# An antibody interface on an SCP2 domain-containing protein

A lysine on a helix marks this site on the target, an SCP2 domain-containing protein. Its side chain offers a binder both a positive charge and a hydrocarbon stem. All structures and outcomes here are computed, with the effect of each change inferred from a predicted complex rather than measured.

Target sequence: MGLNKSKDIKEMRKFDVDLEFGQQWEKHIDEMFSGAKTCEIKTERDKWASTGNICIEIESYGKPSGLTSTEAELWVHNLVKDGELCCSLVFNTDKLRAVMEDMKPYTVMGGDHKASKMHLVNIQKLLKQVGS

Starting antibody Fv: VH: EVQLVESGGGLVQPGGSLRLSCAASGFTISDYFIHWVRQAPGKGLEWVGAIDPDAKLYNYADSVKGRFTISADTSKNTAYLQMNSLRAEDTAVYYCARDLDQTVPGIFGYWGQGTLVTVSS VL: DIQMTQSPSSLSASVGDRVTITCRASQVIDDYLAWYQQKPGKAPKLLIYAADTLQSGVPSRFSGSGSGTDFTLTISSLQPEDFATYYCQQYKYGGGTFGQGTKVEIK

Predicted complex (target, then binder):
Amino acid sequence: MGLNKSKDIKEMRKFDVDLEFGQQWEKHIDEMFSGAKTCEIKTERDKWASTGNICIEIESYGKPSGLTSTEAELWVHNLVKDGELCCSLVFNTDKLRAVMEDMKPYTVMGGDHKASKMHLVNIQKLLKQVGS
Amino acid sequence: EVQLVESGGGLVQPGGSLRLSCAASGFTISDYFIHWVRQAPGKGLEWVGAIDPDAKLYNYADSVKGRFTISADTSKNTAYLQMNSLRAEDTAVYYCARDLDQTVPGIFGYWGQGTLVTVSS
Amino acid sequence: DIQMTQSPSSLSASVGDRVTITCRASQVIDDYLAWYQQKPGKAPKLLIYAADTLQSGVPSRFSGSGSGTDFTLTISSLQPEDFATYYCQQYKYGGGTFGQGTKVEIK
């Protein structure tokens, strides 16, 4: 990828992804690459780099959507800054859904049409919860 | 120094409209959620709503949904509360507030002085 | 809908007394609890967040405790400037919910 500036690398580190990731997630990574998987793919822009948070959609126009309704096996959350992909977070969808029920993160409205209900969730807390 | 200054309060008849302003200094308004909190005379505090101008995220209390709209003008570093279909129970001092930090919403670390809105028939 | 219930509604105490104010949430809010002080004609002032973390500039006689649903604000030695109304606030759900307030009067 074209993300080799020291500033971009430093901002990814502010993100402080729990590096137990390599050991605890090795089996999940093997499963993802050894079989065909369906993916729900989302993109988070810019603000995650300063806040440490992402938005995960759960309803749209008062009806289940996003994480609530997806039948995809994997949830992929691309983190983009200044038009460049910094990294991708890949979750087992069922595990992510279960973790969200436990965390009960802050809820906001938003989206391009201002009709989406979303969880605003801290990335570091999410990754620690998923990896525990 | 973080400062928030509300203006635009006054006397208005039921069914009327009023727009409040929250001028911010010492920080960039688009970096934080900006909240409105009100307090009826002799009563406790009630959260009204919030906006994150940059991410276009928002939420409102049920008591004001459909009647109140929060907006921001980032070029003026100012948030607004547009209040429509005003009722007597909307009589209160209205404060704007900023979160303590960018990560955890809802801890009101900074407050303006408040502006009084009186809705009187 | 989450309810925040403070006790007592008001109290009178002498300078030097230990004062305790309680706050109960109708649901588990973990440590997502803040305390505010408000003097007449002034905006609220943040005292404590995360149940027990003292905000910068707040005197050490103020302390908070609790987790889950039951929380306490303690003033270890009441001073004349502590005459005020105190509010708890949960910030786990929605924009936050305040307790009804506790008025502290100095004898």

Binder residues are labelled VH or VL and numbered sequentially along each chain.

At the start, that lysine, target Lys47, forms a salt bridge with VH Asp52. VH Phe33, Leu57 and Tyr58 rest on the target's strands, while VL reaches target Lys104, Tyr106 and Lys125. Each step modifies the reference, meaning the best design so far.

## CDR-H2 and the helical lysine

Step 1 combines VH Asp52Glu, VH Tyr58Phe and VL Gly96Leu, and as a result predicted affinity is gained. The longer acid keeps the salt bridge to target Lys47. VH Phe58 gives up a hydrogen bond to the backbone of target Lys114, but retains the ring's packing and the backbone pairing with target Met109. VL Leu96 grazes target Tyr106, and VL Lys92 gains a hydrogen bond to the backbone of target Met103. The changes carry forward together, their separate contributions unknown.

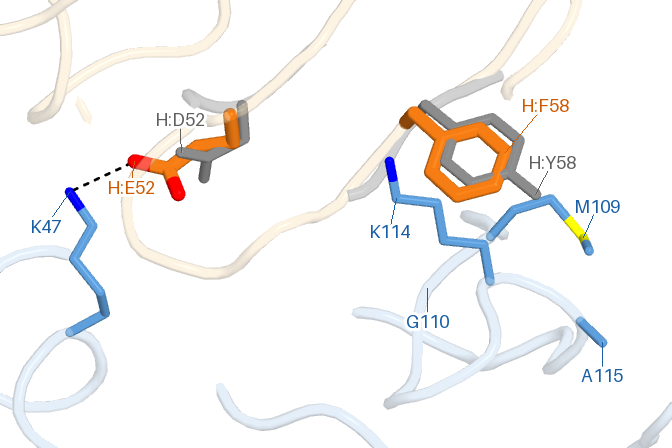
VH Tyr58Phe and Asp52Glu near target Lys47, Met109 and Lys114, with old side chains gray, new ones orange and target residues blue. Each close-up shows one of several predicted models, with close polar atoms joined by dashes; some don't hold up in repeat predictions, and the text doesn't count them.

In step 2, the VH Ala55Leu variant is predicted to associate more readily and becomes the reference. Alanine hardly reaches target Lys47, whereas leucine lies against it, and VH Asp54 stops packing there. Covering the lysine's stem with a nonpolar group probably explains the gain.

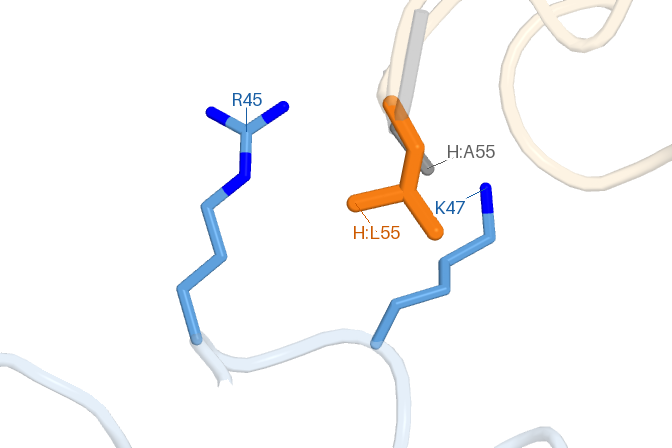
VH Ala55Leu beside target Arg45 and Lys47.

## CDR-L3 and the strand edge

Step 3 makes VH Asp31Thr, VL Tyr93Ile and VL Leu96Gly. The expected effect on affinity is strongly detrimental. VL positions 93 and 96 let go of target Lys104 and Tyr106, and the binder shifts, picking up contacts with target Lys5, Ser6 and Lys10. These apparently cannot replace the lost packing, and the reference stands.

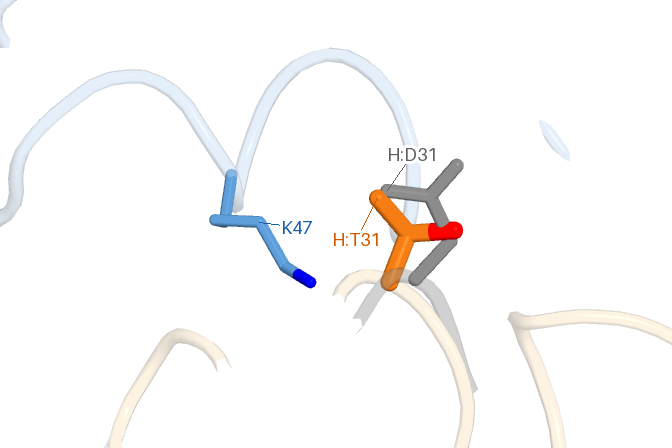
VH Asp31Thr near target Lys47, with the old binder laid onto the new pose.

Step 4 brings VH Ser30Gly, VH Phe58Arg and VL Tyr93Lys, and much predicted affinity is lost. The variant cannot be placed reliably, so its contacts are unknown. Rings that lay against target Lys114 and Lys104 both become positive side chains, making repulsion a plausible cause.

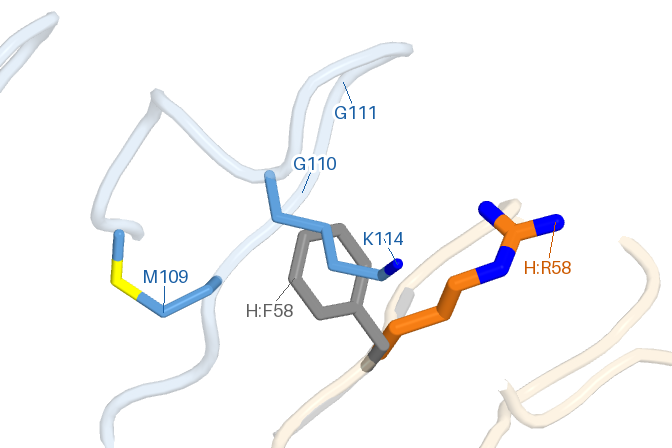
VH Phe58Arg with target Met109, Gly110 and Lys114.

With VH Leu55Ala, VL Tyr91Ser and VL Gly94Tyr, the step 5 variant is predicted to associate far less readily. It removes the leucine covering target Lys47 and redistributes bulk beside target Tyr106. No dependable binding geometry emerges, so the cause remains open.

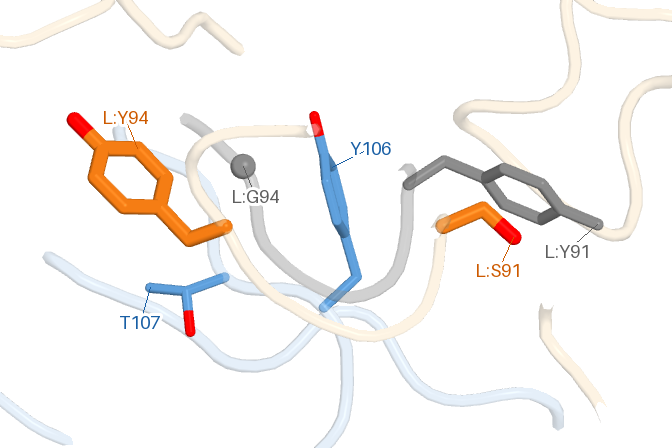
VL Gly94Tyr and Tyr91Ser with target Tyr106 and Thr107.

## The VH loops

Step 6 is VH Gly109Ala, with essentially no effect on affinity expected. Neither residue at this CDR-H3 position makes lasting contact with the target. The extra methyl group seems tolerated, but is not kept.

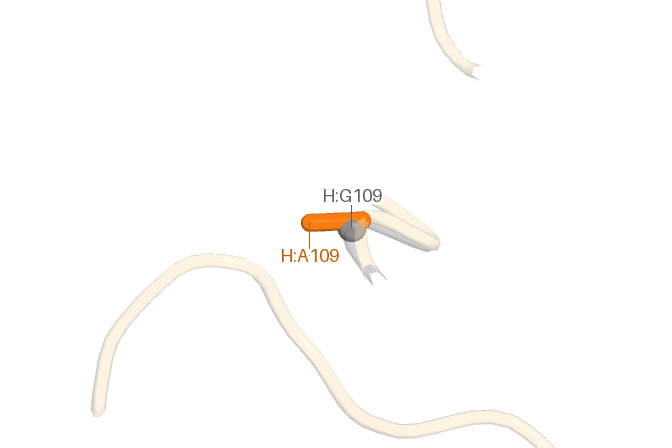
VH Gly109Ala, with the old binder laid onto the new pose and no target residue near enough to draw.

As a result of VH Leu55Gly in step 7, predicted affinity falls sharply. Glycine has no side chain to lay against target Lys47, and renewed packing by VH Asp54 does not appear to compensate. With alanine also inferior to leucine, the position seems to need enough reach to cover the lysine.

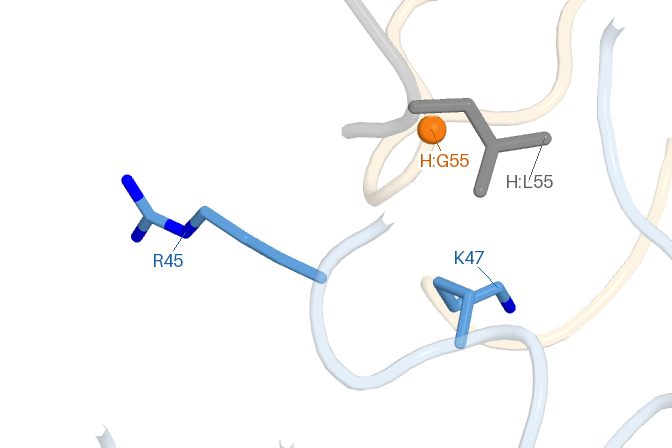
VH Leu55Gly beside target Arg45 and Lys47.

## From target Lys104 into the strands

Step 8 introduces VH Ile107Gln, VL Tyr93Phe and VL Gly94His. The variant is predicted to associate more readily and becomes the reference. VL Phe93 still rests on target Lys104, VL His94 only brushes target Tyr106 and Thr107, and VH Gln107 has no stable target contact. Elsewhere, VH Asn59 gains a hydrogen bond to target Tyr106. The benefit may be indirect, and no single change can claim it.

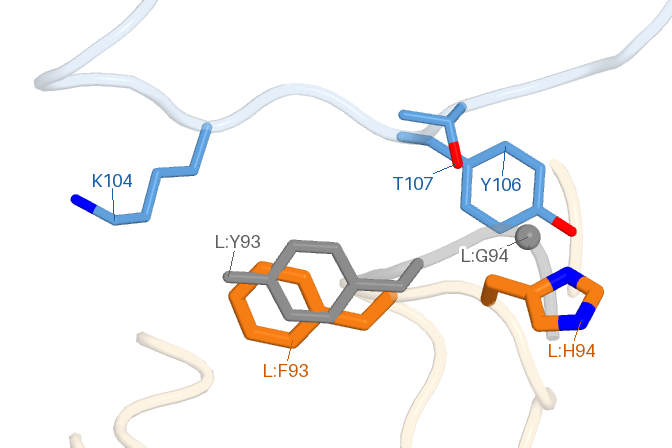
VL Tyr93Phe and Gly94His beside target Lys104, Tyr106 and Thr107.

Step 9 makes VL Lys92Tyr, whose modelled effect on affinity is strongly detrimental. Tyrosine preserves both the hydrogen bond to the backbone of target Met103 and the packing against target Lys104. VH Asn59 loses its bond to target Tyr106, but the contacts do not readily explain so large a drop.

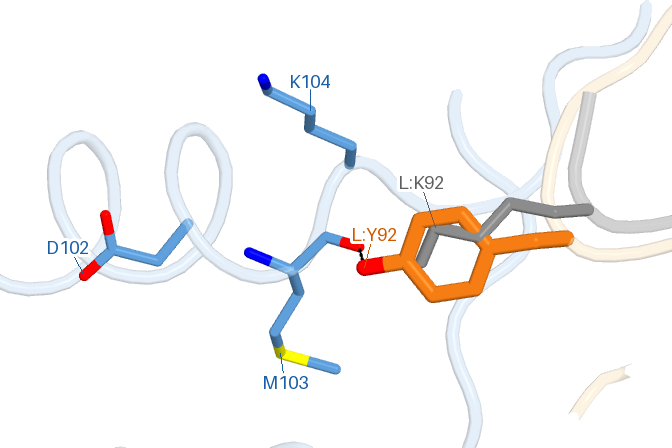
VL Lys92Tyr beside target Asp102, Met103 and Lys104.

With VH Leu57Val in step 10, a great deal of predicted affinity is lost. Leucine spans target Cys55 and Val108, while the shorter valine reaches only Val108. VH Gln102 and Thr103 also lose contacts with target Thr51. This nonpolar patch appears to require length as well as hydrophobicity.

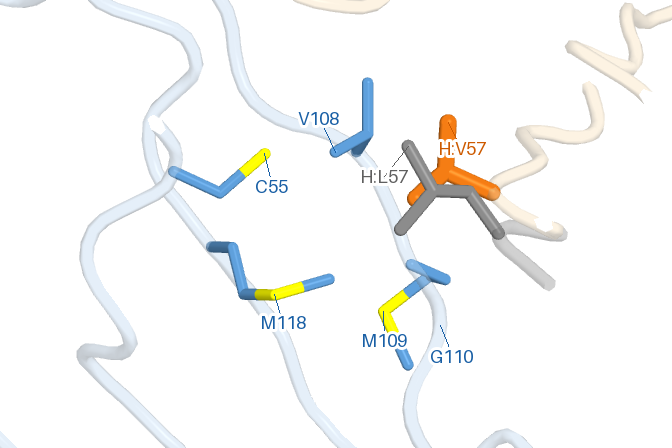
VH Leu57Val near target Cys55, Val108 and Met118.

## The helices and target Lys125

Step 11 combines VH Leu55Phe, VL Tyr32Arg and VL Phe93Tyr, and the variant is expected to associate far less readily. VH Phe55 fails to hold against target Lys47, suggesting that size alone is insufficient there. VL Arg32 replaces a hydrogen bond to target Lys125 with a nearby like charge. Either could be costly, while VL Tyr93 maintains contact with target Lys104.

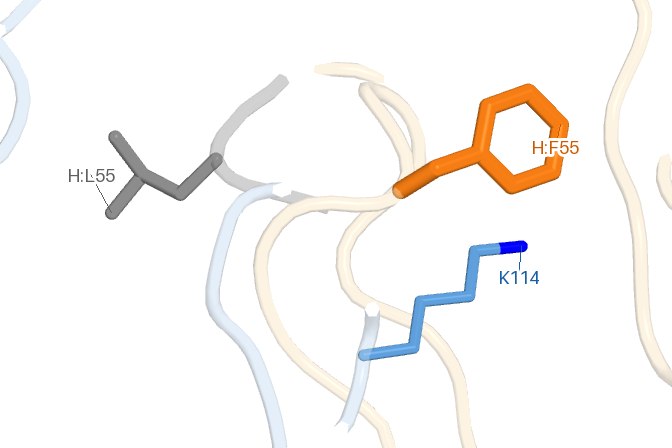
VH Leu55Phe with target Lys114, the old binder overlaid on the new pose.

Step 12 makes VH Glu52Asp, VH Thr103Ser and VL Tyr32Asp, with little net effect on affinity expected. VH Asp52 still pairs with target Lys47, and serine preserves threonine's hydrogen bonds to target Thr51 and Asn53. The bond to target Lys125 disappears, so it may be dispensable or offset by the other changes. The reference is retained.

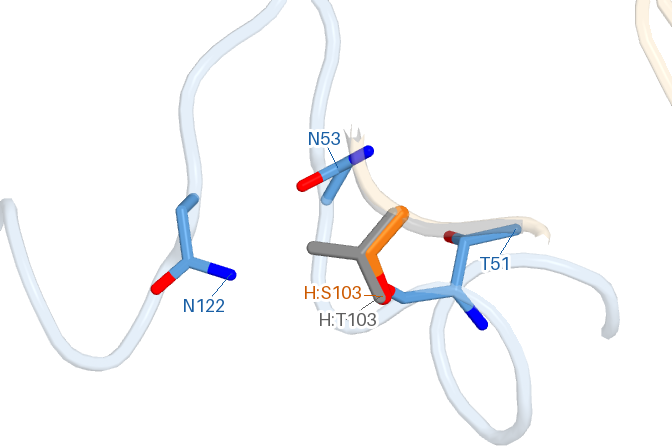
VH Thr103Ser beside target Thr51, Asn53 and Asn122.

## The strand face around target Tyr106

As a result of VH Phe33Tyr, Asn59His and Pro105Val in step 13, predicted affinity drops steeply. In the reference, VH Phe33 and Pro105 together cover target Tyr106, Val108 and Leu120, while VH Asn59 hydrogen-bonds to target Tyr106 and the Thr107 backbone. Added polarity or altered shape could disturb this fit, but the modelled complex is too uncertain to tell.

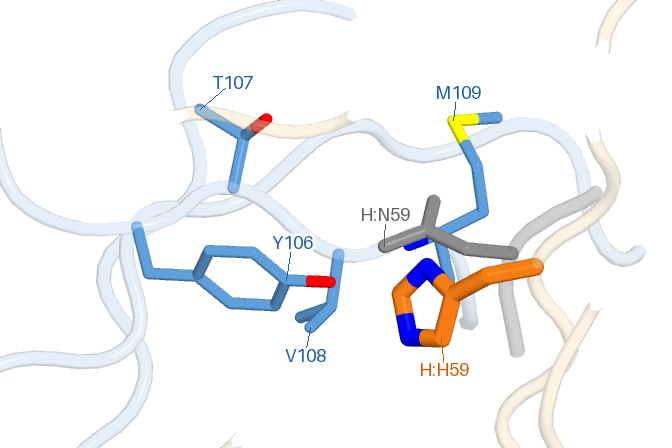
VH Asn59His near target Tyr106 and Thr107, with the variant laid onto the earlier pose.

In step 14, the VL Phe93Asp variant is predicted to associate about as readily as the reference. Aspartate leaves target Lys104 for Tyr106 and Thr107, hydrogen-bonding to the threonine's backbone and side chain. VH Asn59 loses its bond to target Tyr106. The exchange seems roughly even, and the change is not kept.

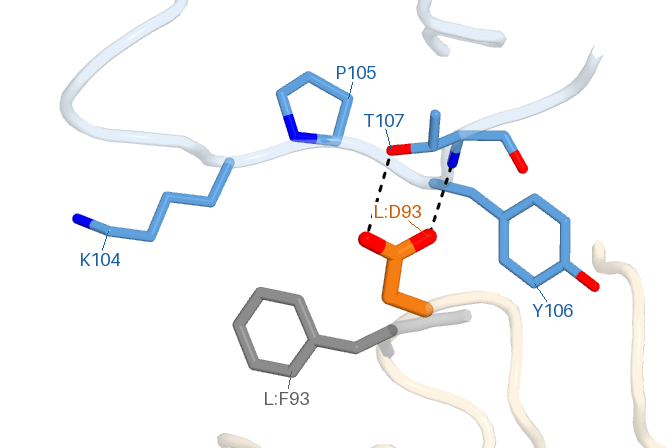
VL Phe93Asp beside target Lys104, Tyr106 and Thr107.

Step 15 joins VH Phe33Leu, VH Leu57Arg and VL Phe93Tyr. The computed effect on affinity is strongly detrimental, and no trustworthy arrangement is found. Both VH positions previously touched target Val108, so shrinking one and charging the other may spoil that hydrophobic contact.

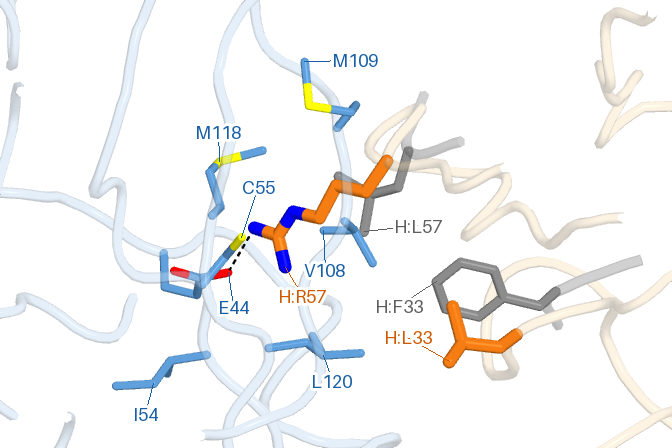
VH Leu57Arg and Phe33Leu with target Cys55, Val108 and Leu120.

With VL His94Tyr in step 16, predicted affinity is lost. Tyrosine packs against target Tyr106 more fully than histidine does, but VH Asn59 no longer bonds to that residue, and VL Lys92 stops packing against target Lys104. A closer local contact can apparently cost more among its neighbours than it gains.

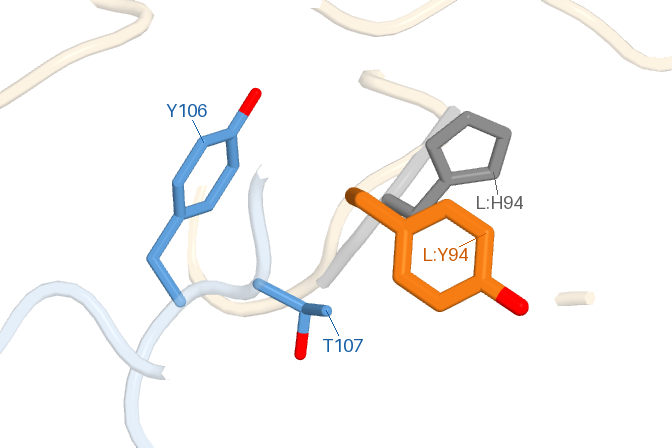
VL His94Tyr beside target Tyr106 and Thr107.

Step 17 makes VH Phe33Leu, VH Asp54Ala and VL Tyr32Trp, and the variant is predicted to associate far less readily. The changes remove, respectively, the ring on target Val108 and Leu120, an acid paired with target Lys47, and the hydroxyl available to target Lys125. Without a reliable placement, the new contacts cannot be read.

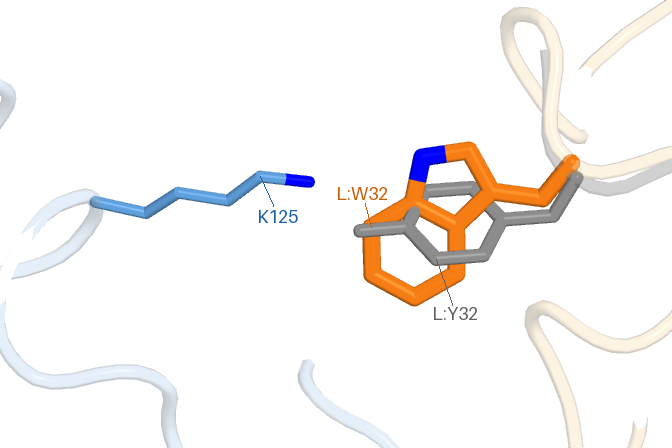
VL Tyr32Trp near target Lys125, with the variant laid onto the earlier pose.

## The whole interface

The best design comes from step 8 and is predicted to bind far better than the start. It carries VH Asp52Glu, Ala55Leu, Tyr58Phe and Ile107Gln, with VL Tyr93Phe, Gly94His and Gly96Leu.

Final sequence: VH: EVQLVESGGGLVQPGGSLRLSCAASGFTISDYFIHWVRQAPGKGLEWVGAIEPDLKLFNYADSVKGRFTISADTSKNTAYLQMNSLRAEDTAVYYCARDLDQTVPGQFGYWGQGTLVTVSS VL: DIQMTQSPSSLSASVGDRVTITCRASQVIDDYLAWYQQKPGKAPKLLIYAADTLQSGVPSRFSGSGSGTDFTLTISSLQPEDFATYYCQQYKFHGLTFGQGTKVEIK

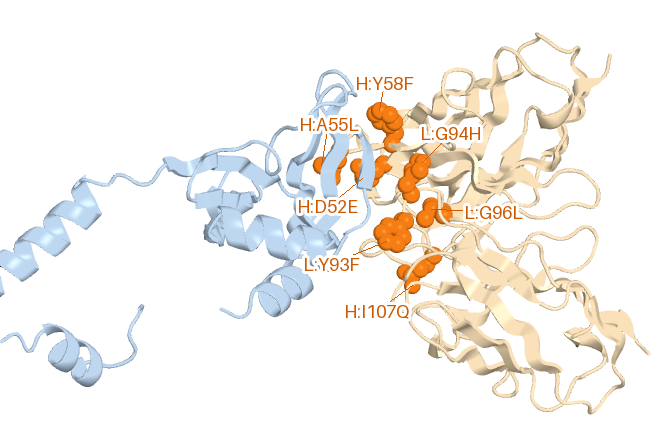
The final complex, with the target pale blue, the binder pale orange and side chains that differ from the start as orange spheres.

The predictions favor surrounding target Lys47 with acids at VH 52 and 54 and leucine at VH 55. On the strands they favor leucine at VH 57. Both leucines are supported by single changes, as are VL Lys92 and His94 over tyrosine. Evidence from grouped changes also favors nonpolar packing by VH Phe33, Phe58 and Pro105 and VL Leu96, with hydrogen bonding by VH Asn59.

There appears to be latitude for either acid at VH 52, threonine or serine at VH 103, and phenylalanine or aspartate at VL 93. The predictions disfavor shortening VH Leu55 or Leu57 and, less certainly, placing positive charge beside the target's lysines or on its hydrophobic strand face.